A phenylalanine on a strand offers a flat, nonpolar face to a binder at this site on transglycosylase SLT domain 1 from Desulfoluna butyratoxydans. All structures and binding effects described here came from computation, not experiment.

Target sequence: MTTNLIEKITIFARKHSLPPEIVYGVCVQESRLIPIAARFEPGYRWLYKVEEVCPPLCSKATEKNLQMTSFGLMQVMGAVYREYGYKGWLTALFNDTESQLEYGCRHLARKVKKYGLNEGILAYNAGSPRKNASGRYVNEDYLKNILRHSLSFKN

Starting minibinder, 91 residues: KKFELVIDPDNEYDTLLKVYKYLKKSTGDDEDDELDKLLKKEFGKLKKLYKKREYERDDDDDDDDDDDVEEEIVQAIINIIALLARLGKNQ

Here is the predicted structure of the unmutated complex.
């Protein structure tokens, strides 16, 4: 029997003490539930030990570019996967929704533990729950969208 | 004997095309028309980008748009790899 994506989201969210509807909302917002979604971020500068983590048969230029790419359901950056200890070719993530959810939920859970649920969601997107001069979060719409998407979650 | 896959924006087209041909042969006649259309679109885009890069290098002008072509090439390569991963899973 094949476990569907909603069931996988629920399993991994609960493993990390996250509301499944919130993890679902993040997946919808980030990738529209497309596990092969990828976006190259050429301005991304927070590379992780490229020389050390580059797998066999992968050039350093390729590892760098993959670290500058967000992958899959939760759009975690390749460099962030490396910070959490993901090994092997980052392109293996395209066929590995369990790793996408495990590492994405781990990353979100660390933000939520630090800031609480709503500010953790904001920090997942922006790095920190930053406010502009008017006292509004700089990425307030991201949170609104996650909460809106979460209302469509069916168990 | 094993095919080495190296993601290098300067010479990736031929390697990716060989992988595509291998995966299409392995999936038989049960083809995913939508995925095949997306792959052909991305390969066409990549080919155009390599041609655009060639003209901009030969033109020797002071235009700063060259970095954007390289970035688009990398994005197109990543898109093709993602679609090829999907194609391989369907076999």
């Amino acid at each position: 029997m094949t476990t569907n994506l909603i069931e996988k989201i629920t399993i991994f969210a609960r493993k990390h003490s996250l509301p499944p509807e919130i993890v679902y909302g993040v997946c919808v917002q980030e990738s529209r539930l497309i596990p092969i979604a990828a976006r190259f971020e050429p301005g991304y500068r927070w590379l992780y030990k490229v020389e050390e983590v580059c797998p066999p048969l992968c050039s350093k230029a390729t590892e760098k570019n993959l670290q500058m790419t967000s992958f899959g359901l939760m759009q975690v950056m390749g460099a962030v996967y490396r910070e959490y200890g993901y090994k092997g070719w980052l392109t293996a993530l395209f066929n590995d929704t369990e790793s996408q959810l495990e590492y994405g939920c781990r990353h979100l859970a660390r933000k939520v533990k630090k800031y609480g649920l709503n500010e953790g969601i904001l920090a997942y997107n922006a790095g920190s729950p930053r406010k502009n001069a008017s006292g509004r979060y700089v990425n307030e719409d991201y949170l609104k969208n996650i909460l809106r998407h979460s209302l469509s979650f069916k168990n | 004997k094993k095919f080495e896959l190296v993601i290098d924006p300067d010479n990736e087209y031929d390697t990716l095309l060989k992988v595509y041909k291998y995966l299409k042969k392995s999936t038989g006649d049960d083809e995913d028309d939508e995925l095949d259309k997306l792959l052909k679109k991305e390969f066409g885009k990549l080919k155009k980008l390599y041609k655009k890069r060639e003209y901009e290098r030969d033109d020797d002008d002071d235009d700063d748009d060259d970095d954007d072509v390289e970035e688009e090439i990398v994005q197109a390569i990543i898109n093709i790899i993602a679609l090829l991963a999907r194609l391989g899973k369907n076999q």

The binder's third helix initially ran from that phenylalanine, target Phe40, toward target Phe94 and Asn95, while a loop near its N-terminus touched target Thr62 and Leu66. Each trial was compared with the parent sequence, the best design up to that point.

The first trial changed Ile78 to Pro in the third helix, where the isoleucine packed against target Phe40 and Thr69. Predicted affinity decreased, and no reliable pose emerged. Proline lacks a backbone amide hydrogen, so it probably disturbed the helix as well as removing nonpolar contact.

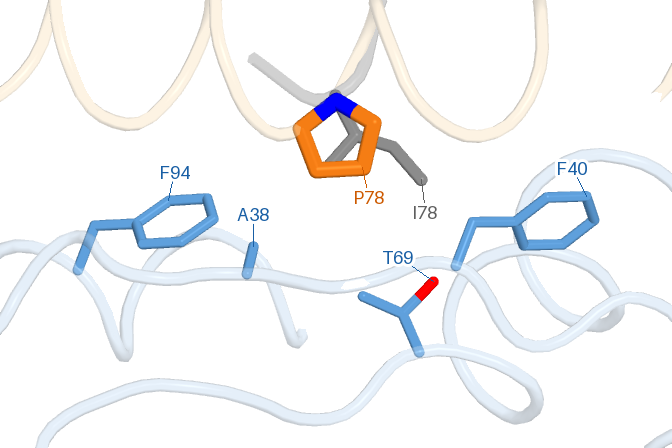
Ile78 to Pro, overlaid on the parent's pose near target Phe40 and Thr69, with the old side chain gray, the new one orange and target residues blue. These views use one predicted model apiece and draw its polar contacts as dashes; the description keeps to bonds found in a majority of the models.

Next came Pro9 to Leu, at a loop position without lasting target contact. Predicted affinity increased, and the variant became the parent. Leu9 took over from Ile7, packing against target Thr62 and Leu66 and forming a backbone hydrogen bond to Thr62. Binder Leu5, Val6 and Asp8 gained contacts with target Thr91, Trp89 and Ser59, respectively, suggesting that the loop had settled into a better fit.

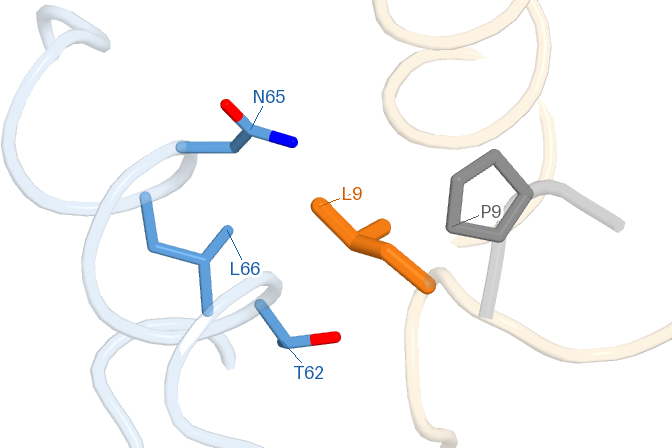
Pro9 to Leu near target Thr62, Asn65 and Leu66, with the old binder overlaid on the new pose.

Glu71 to Asn altered a third-helix residue resting on target Pro42. An increase in predicted affinity followed, and the change was kept. Asn71 touched both Pro42 and Phe40, perhaps because a shorter, neutral side chain sat more comfortably beside these nonpolar rings.

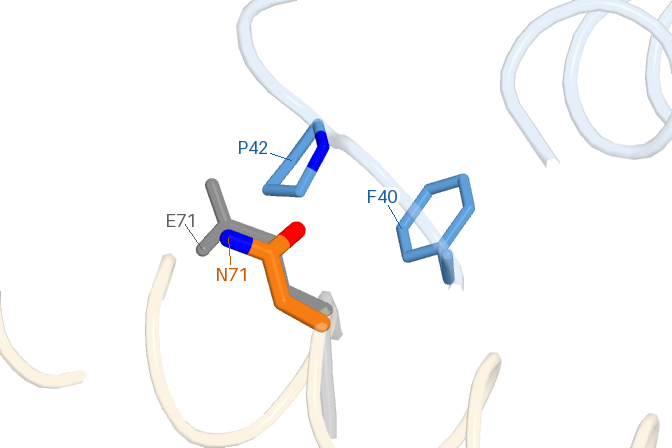
Glu71 to Asn beside target Phe40 and Pro42.

Asp8 to Gln replaced a loop residue hydrogen-bonded to target Ser59 and Thr62. Predicted affinity rose again, and Gln8 was carried forward. It kept those bonds, added one to the backbone of target Leu57 and packed against Cys58 and Ser59, although binder Asp10 lost its bond to Ser59. Glutamine's greater reach and ability to donate hydrogen bonds probably helped.

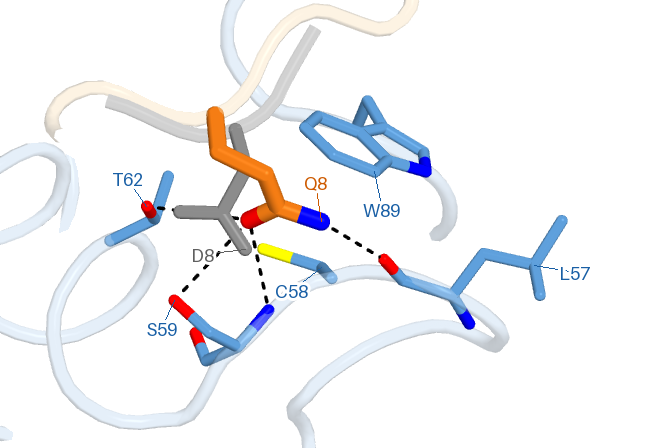
Asp8 to Gln among target Leu57, Cys58, Ser59 and Thr62.

Ala85, whose backbone hydrogen-bonded to target Asn95, was changed to Gly. This lowered predicted affinity. The bond survived and Ile78 reached target Phe94, but Ile81 lost its packing there and Leu5 lost its bond to target Thr91. Glycine may have loosened the helix.

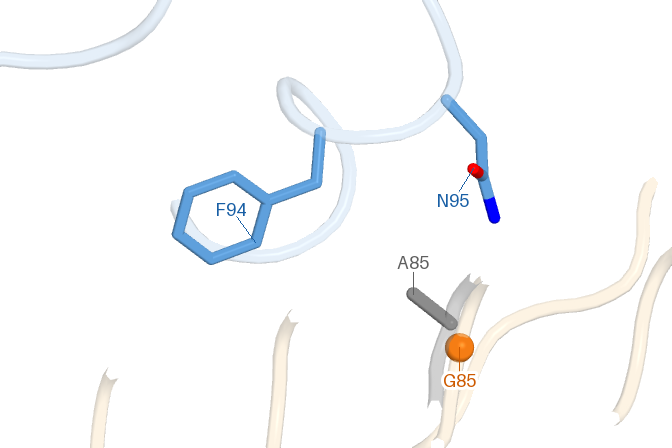
Ala85 to Gly near target Phe94 and Asn95.

Lys89 to Gln was tried farther along the helix, where the lysine lay against target Asn95. Predicted affinity was essentially unchanged, and the parent was retained. Glutamine made the same contact, so the positive charge appeared dispensable.

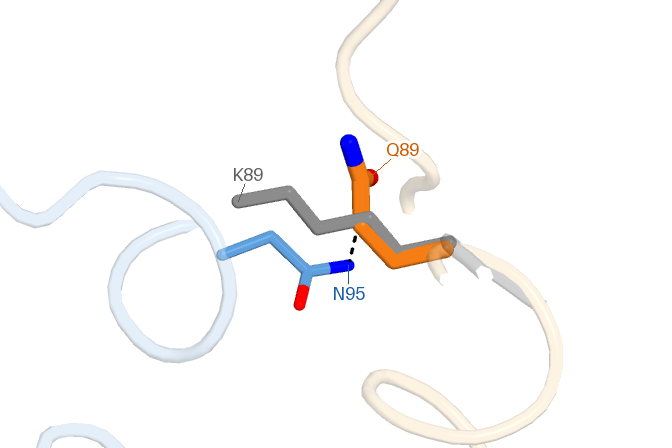
Lys89 to Gln beside target Asn95.

One trial combined Ile78 to Leu, Leu83 to Gln and Lys89 to Gln. The original residues had, respectively, packed on target Phe40 and Thr69, grazed Ile36 and rested on Asn95. Predicted affinity fell. The replacements made similar contacts and Val6 reached target Leu57, but Gln75 no longer packed on Phe40. Since Gln89 alone had been neutral, the altered shape at 78 or added polarity at 83 was the likelier cause.

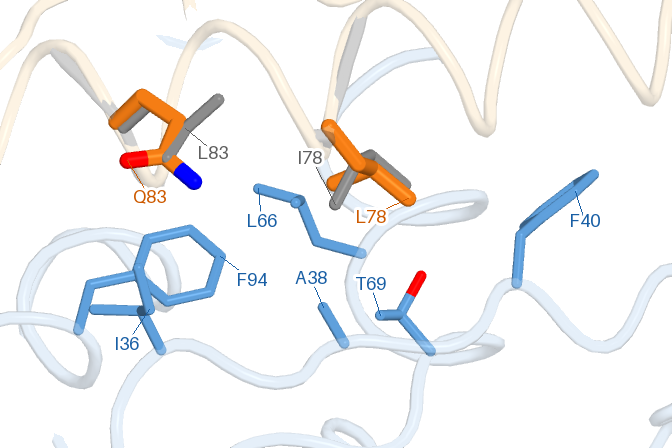
Ile78 to Leu and Leu83 to Gln near target Ile36, Phe40 and Thr69.

Gln8 to Ile put a hydrocarbon where the glutamine had hydrogen-bonded to target Leu57, Ser59 and Thr62. The result was a decrease in predicted affinity. Ile8 only brushed Thr62, and neighboring Leu9 lost its bond to Thr62 and its packing on target Asn65. The polar side chain had apparently anchored this stretch of loop.

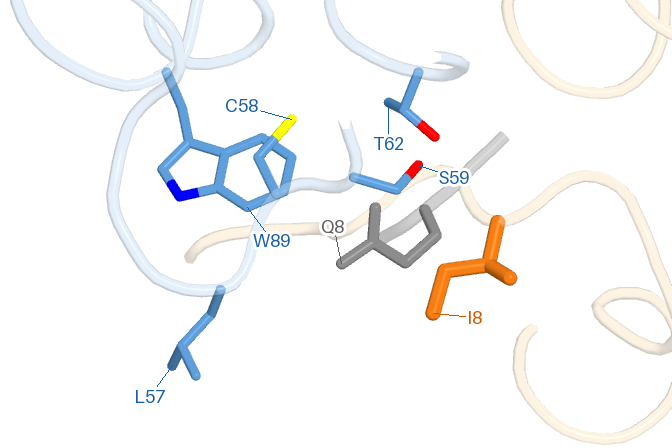
Gln8 to Ile near target Leu57, Ser59 and Thr62.

Ile7 to Phe, Ala82 to Thr and Ala85 to Met were introduced together. Ile7 had skimmed target Trp89, Ala82 had packed on Phe94, and the Ala85 backbone had bonded to Asn95. Predicted affinity decreased sharply, leaving no trustworthy pose. All three replacements were larger, making crowding plausible, but their effects could not be separated.

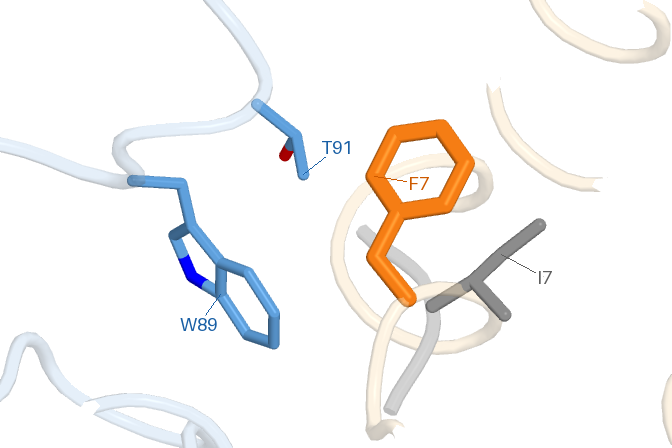
Ile7 to Phe near target Trp89 and Thr91.

Gln75 to Trp replaced a helix residue that packed on target Phe40 and hydrogen-bonded to the backbone of Ala38 and Phe40. Predicted affinity dropped steeply, and the binder could not be placed with confidence. A bulky indole probably could not reproduce the amide's pairing with the target strand.

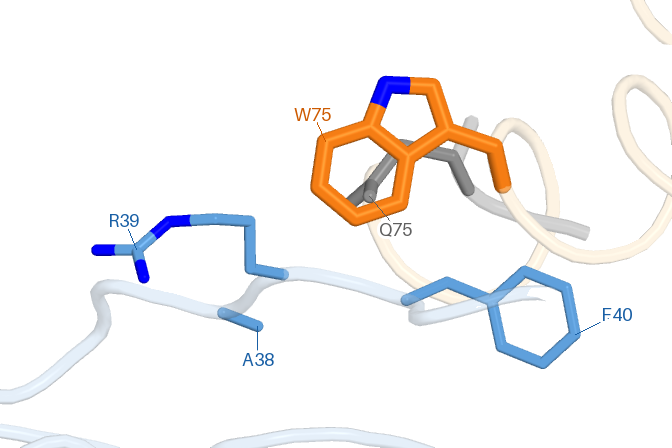
Gln75 to Trp beside target Ala38, Arg39 and Phe40.

Ala82 to Leu enlarged the methyl group lying against target Phe94. A large decrease in predicted affinity resulted, with no dependable pose. The helix apparently passed too close to the target for a bigger side chain, which would also fit the earlier variant containing Thr82.

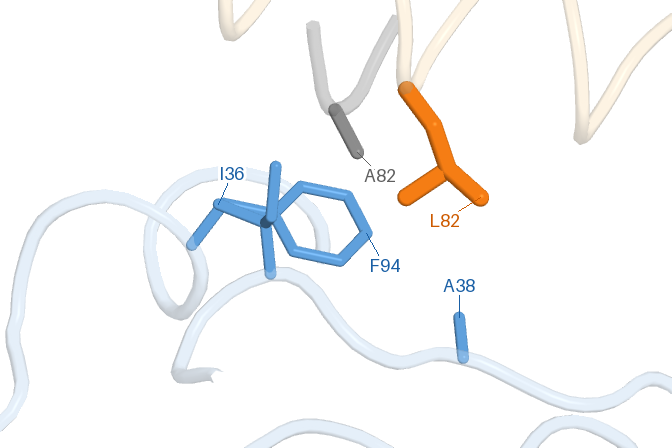
Ala82 to Leu near target Ile36, Ala38 and Phe94.

Another trial joined Ile7 to Thr, Gln8 to Ser and Ala82 to Gln. These positions had supplied a light touch on target Trp89, the hydrogen bonds around Ser59 and packing on Phe94. Predicted affinity was far lower and the pose uncertain. Serine may have been too short for the bonding network, or glutamine too large at 82; neither was tested alone.

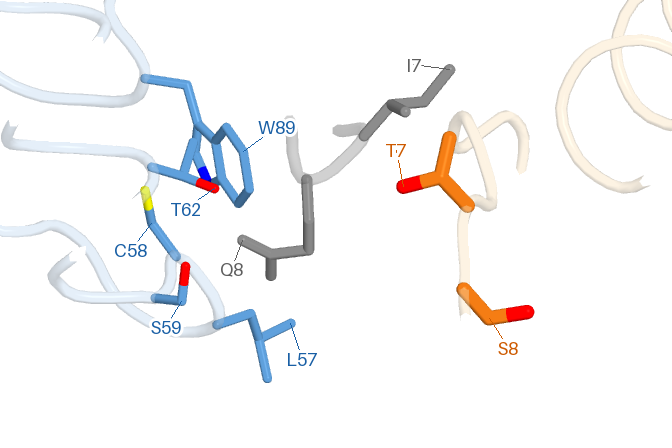
Gln8 to Ser and Ile7 to Thr, overlaid on the parent's pose near target Ser59, Thr62 and Trp89.

Leu5 to Tyr, Leu9 to Ala and Ala85 to Gly were then combined. Their backbones had bonded to target Thr91, Thr62 and Asn95, respectively, and Leu9 also packed on Thr62, Asn65 and Leu66. Predicted affinity decreased greatly, and no convincing complex formed. Gly85 had already been unfavorable alone; shortening Leu9 may have compounded that, while the role of Tyr5 remained unclear.

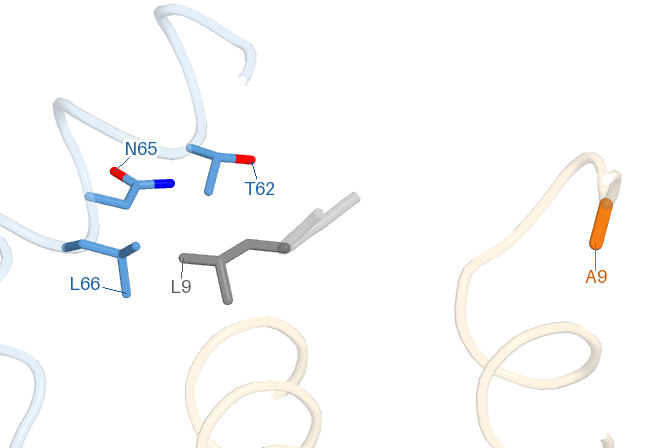
Leu9 to Ala, overlaid on the parent's pose near target Thr62, Asn65 and Leu66.

Ile78 to His placed an imidazole at the position packing on target Phe40 and Thr69. Predicted affinity fell heavily, without a credible pose. A flat, polar ring probably suited this patch poorly. Together with the proline and leucine variants, this suggested a preference for isoleucine's particular nonpolar shape.

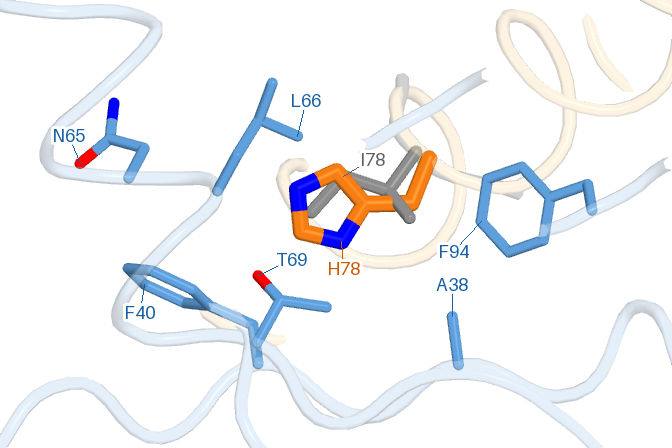
Ile78 to His near target Phe40, Thr69 and Phe94.

Val6 to Glu, Ala82 to Gly and Lys89 to Ala altered residues packing on target Trp89, Phe94 and Asn95, respectively. Predicted affinity increased, and all three entered the parent sequence. Glu6 still packed on Trp89, Gly82 lightly touched Ile36 and Phe94, and Ala89 grazed Asn95. Binder Leu83 now packed on target Ile36. Less bulk at 82 may have let the helix settle closer, but no single change could be credited.

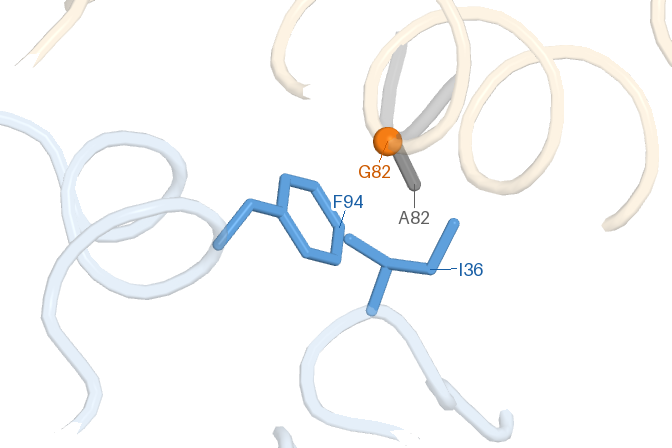
Ala82 to Gly near target Ile36 and Phe94.

Asp32 to Ala changed a loop residue with no persistent target contact. Predicted affinity stayed about level, and the parent was kept. Alanine made no lasting contact either, as might be expected away from the interface.

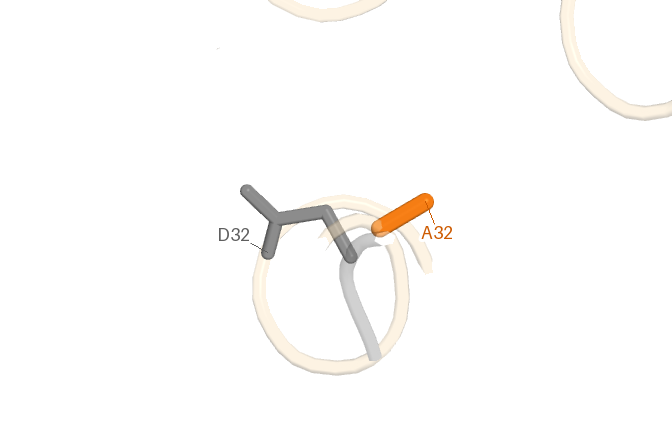
Asp32 to Ala, with no target residue close enough to be drawn.

The best design carried Glu6, Gln8, Leu9, Asn71, Gly82 and Ala89. Its modelled interface was confident, and its predicted affinity far exceeded that of the start.

Final sequence: KKFELEIQLDNEYDTLLKVYKYLKKSTGDDEDDELDKLLKKEFGKLKKLYKKREYERDDDDDDDDDDDVENEIVQAIINIIGLLARLGANQ

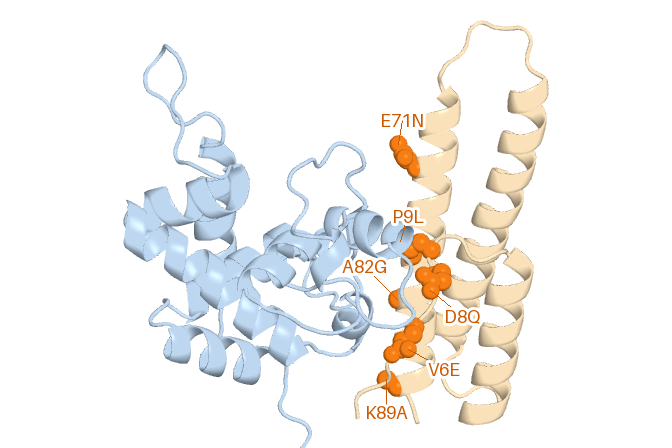
The final complex, with the target pale blue, the binder pale orange and side chains differing from the start as orange spheres.

The predictions favored a binder that gripped this target with both a loop and a helix. In the loop, position 8 called for a long, polar glutamine bonding to target Leu57, Ser59 and Thr62, and position 9 for leucine against Thr62, Asn65 and Leu66. Backbone bonds from binder Phe3 and Leu5 to target Asn95 and Thr91 extended that grip.

On the helix, target Phe40 was best met by a short, neutral Asn71, a hydrogen-bonding Gln75 and nonpolar Val74 and Ile78, while binder Ile81 covered target Phe94 and Leu83 met Ile36. Position 82 favored alanine or glycine, position 85 favored alanine, and position 89 needed no charge. The predictions argued against bulk at 82, tryptophan at 75, proline or histidine at 78, glycine at 85 and loss of hydrogen bonding at 8.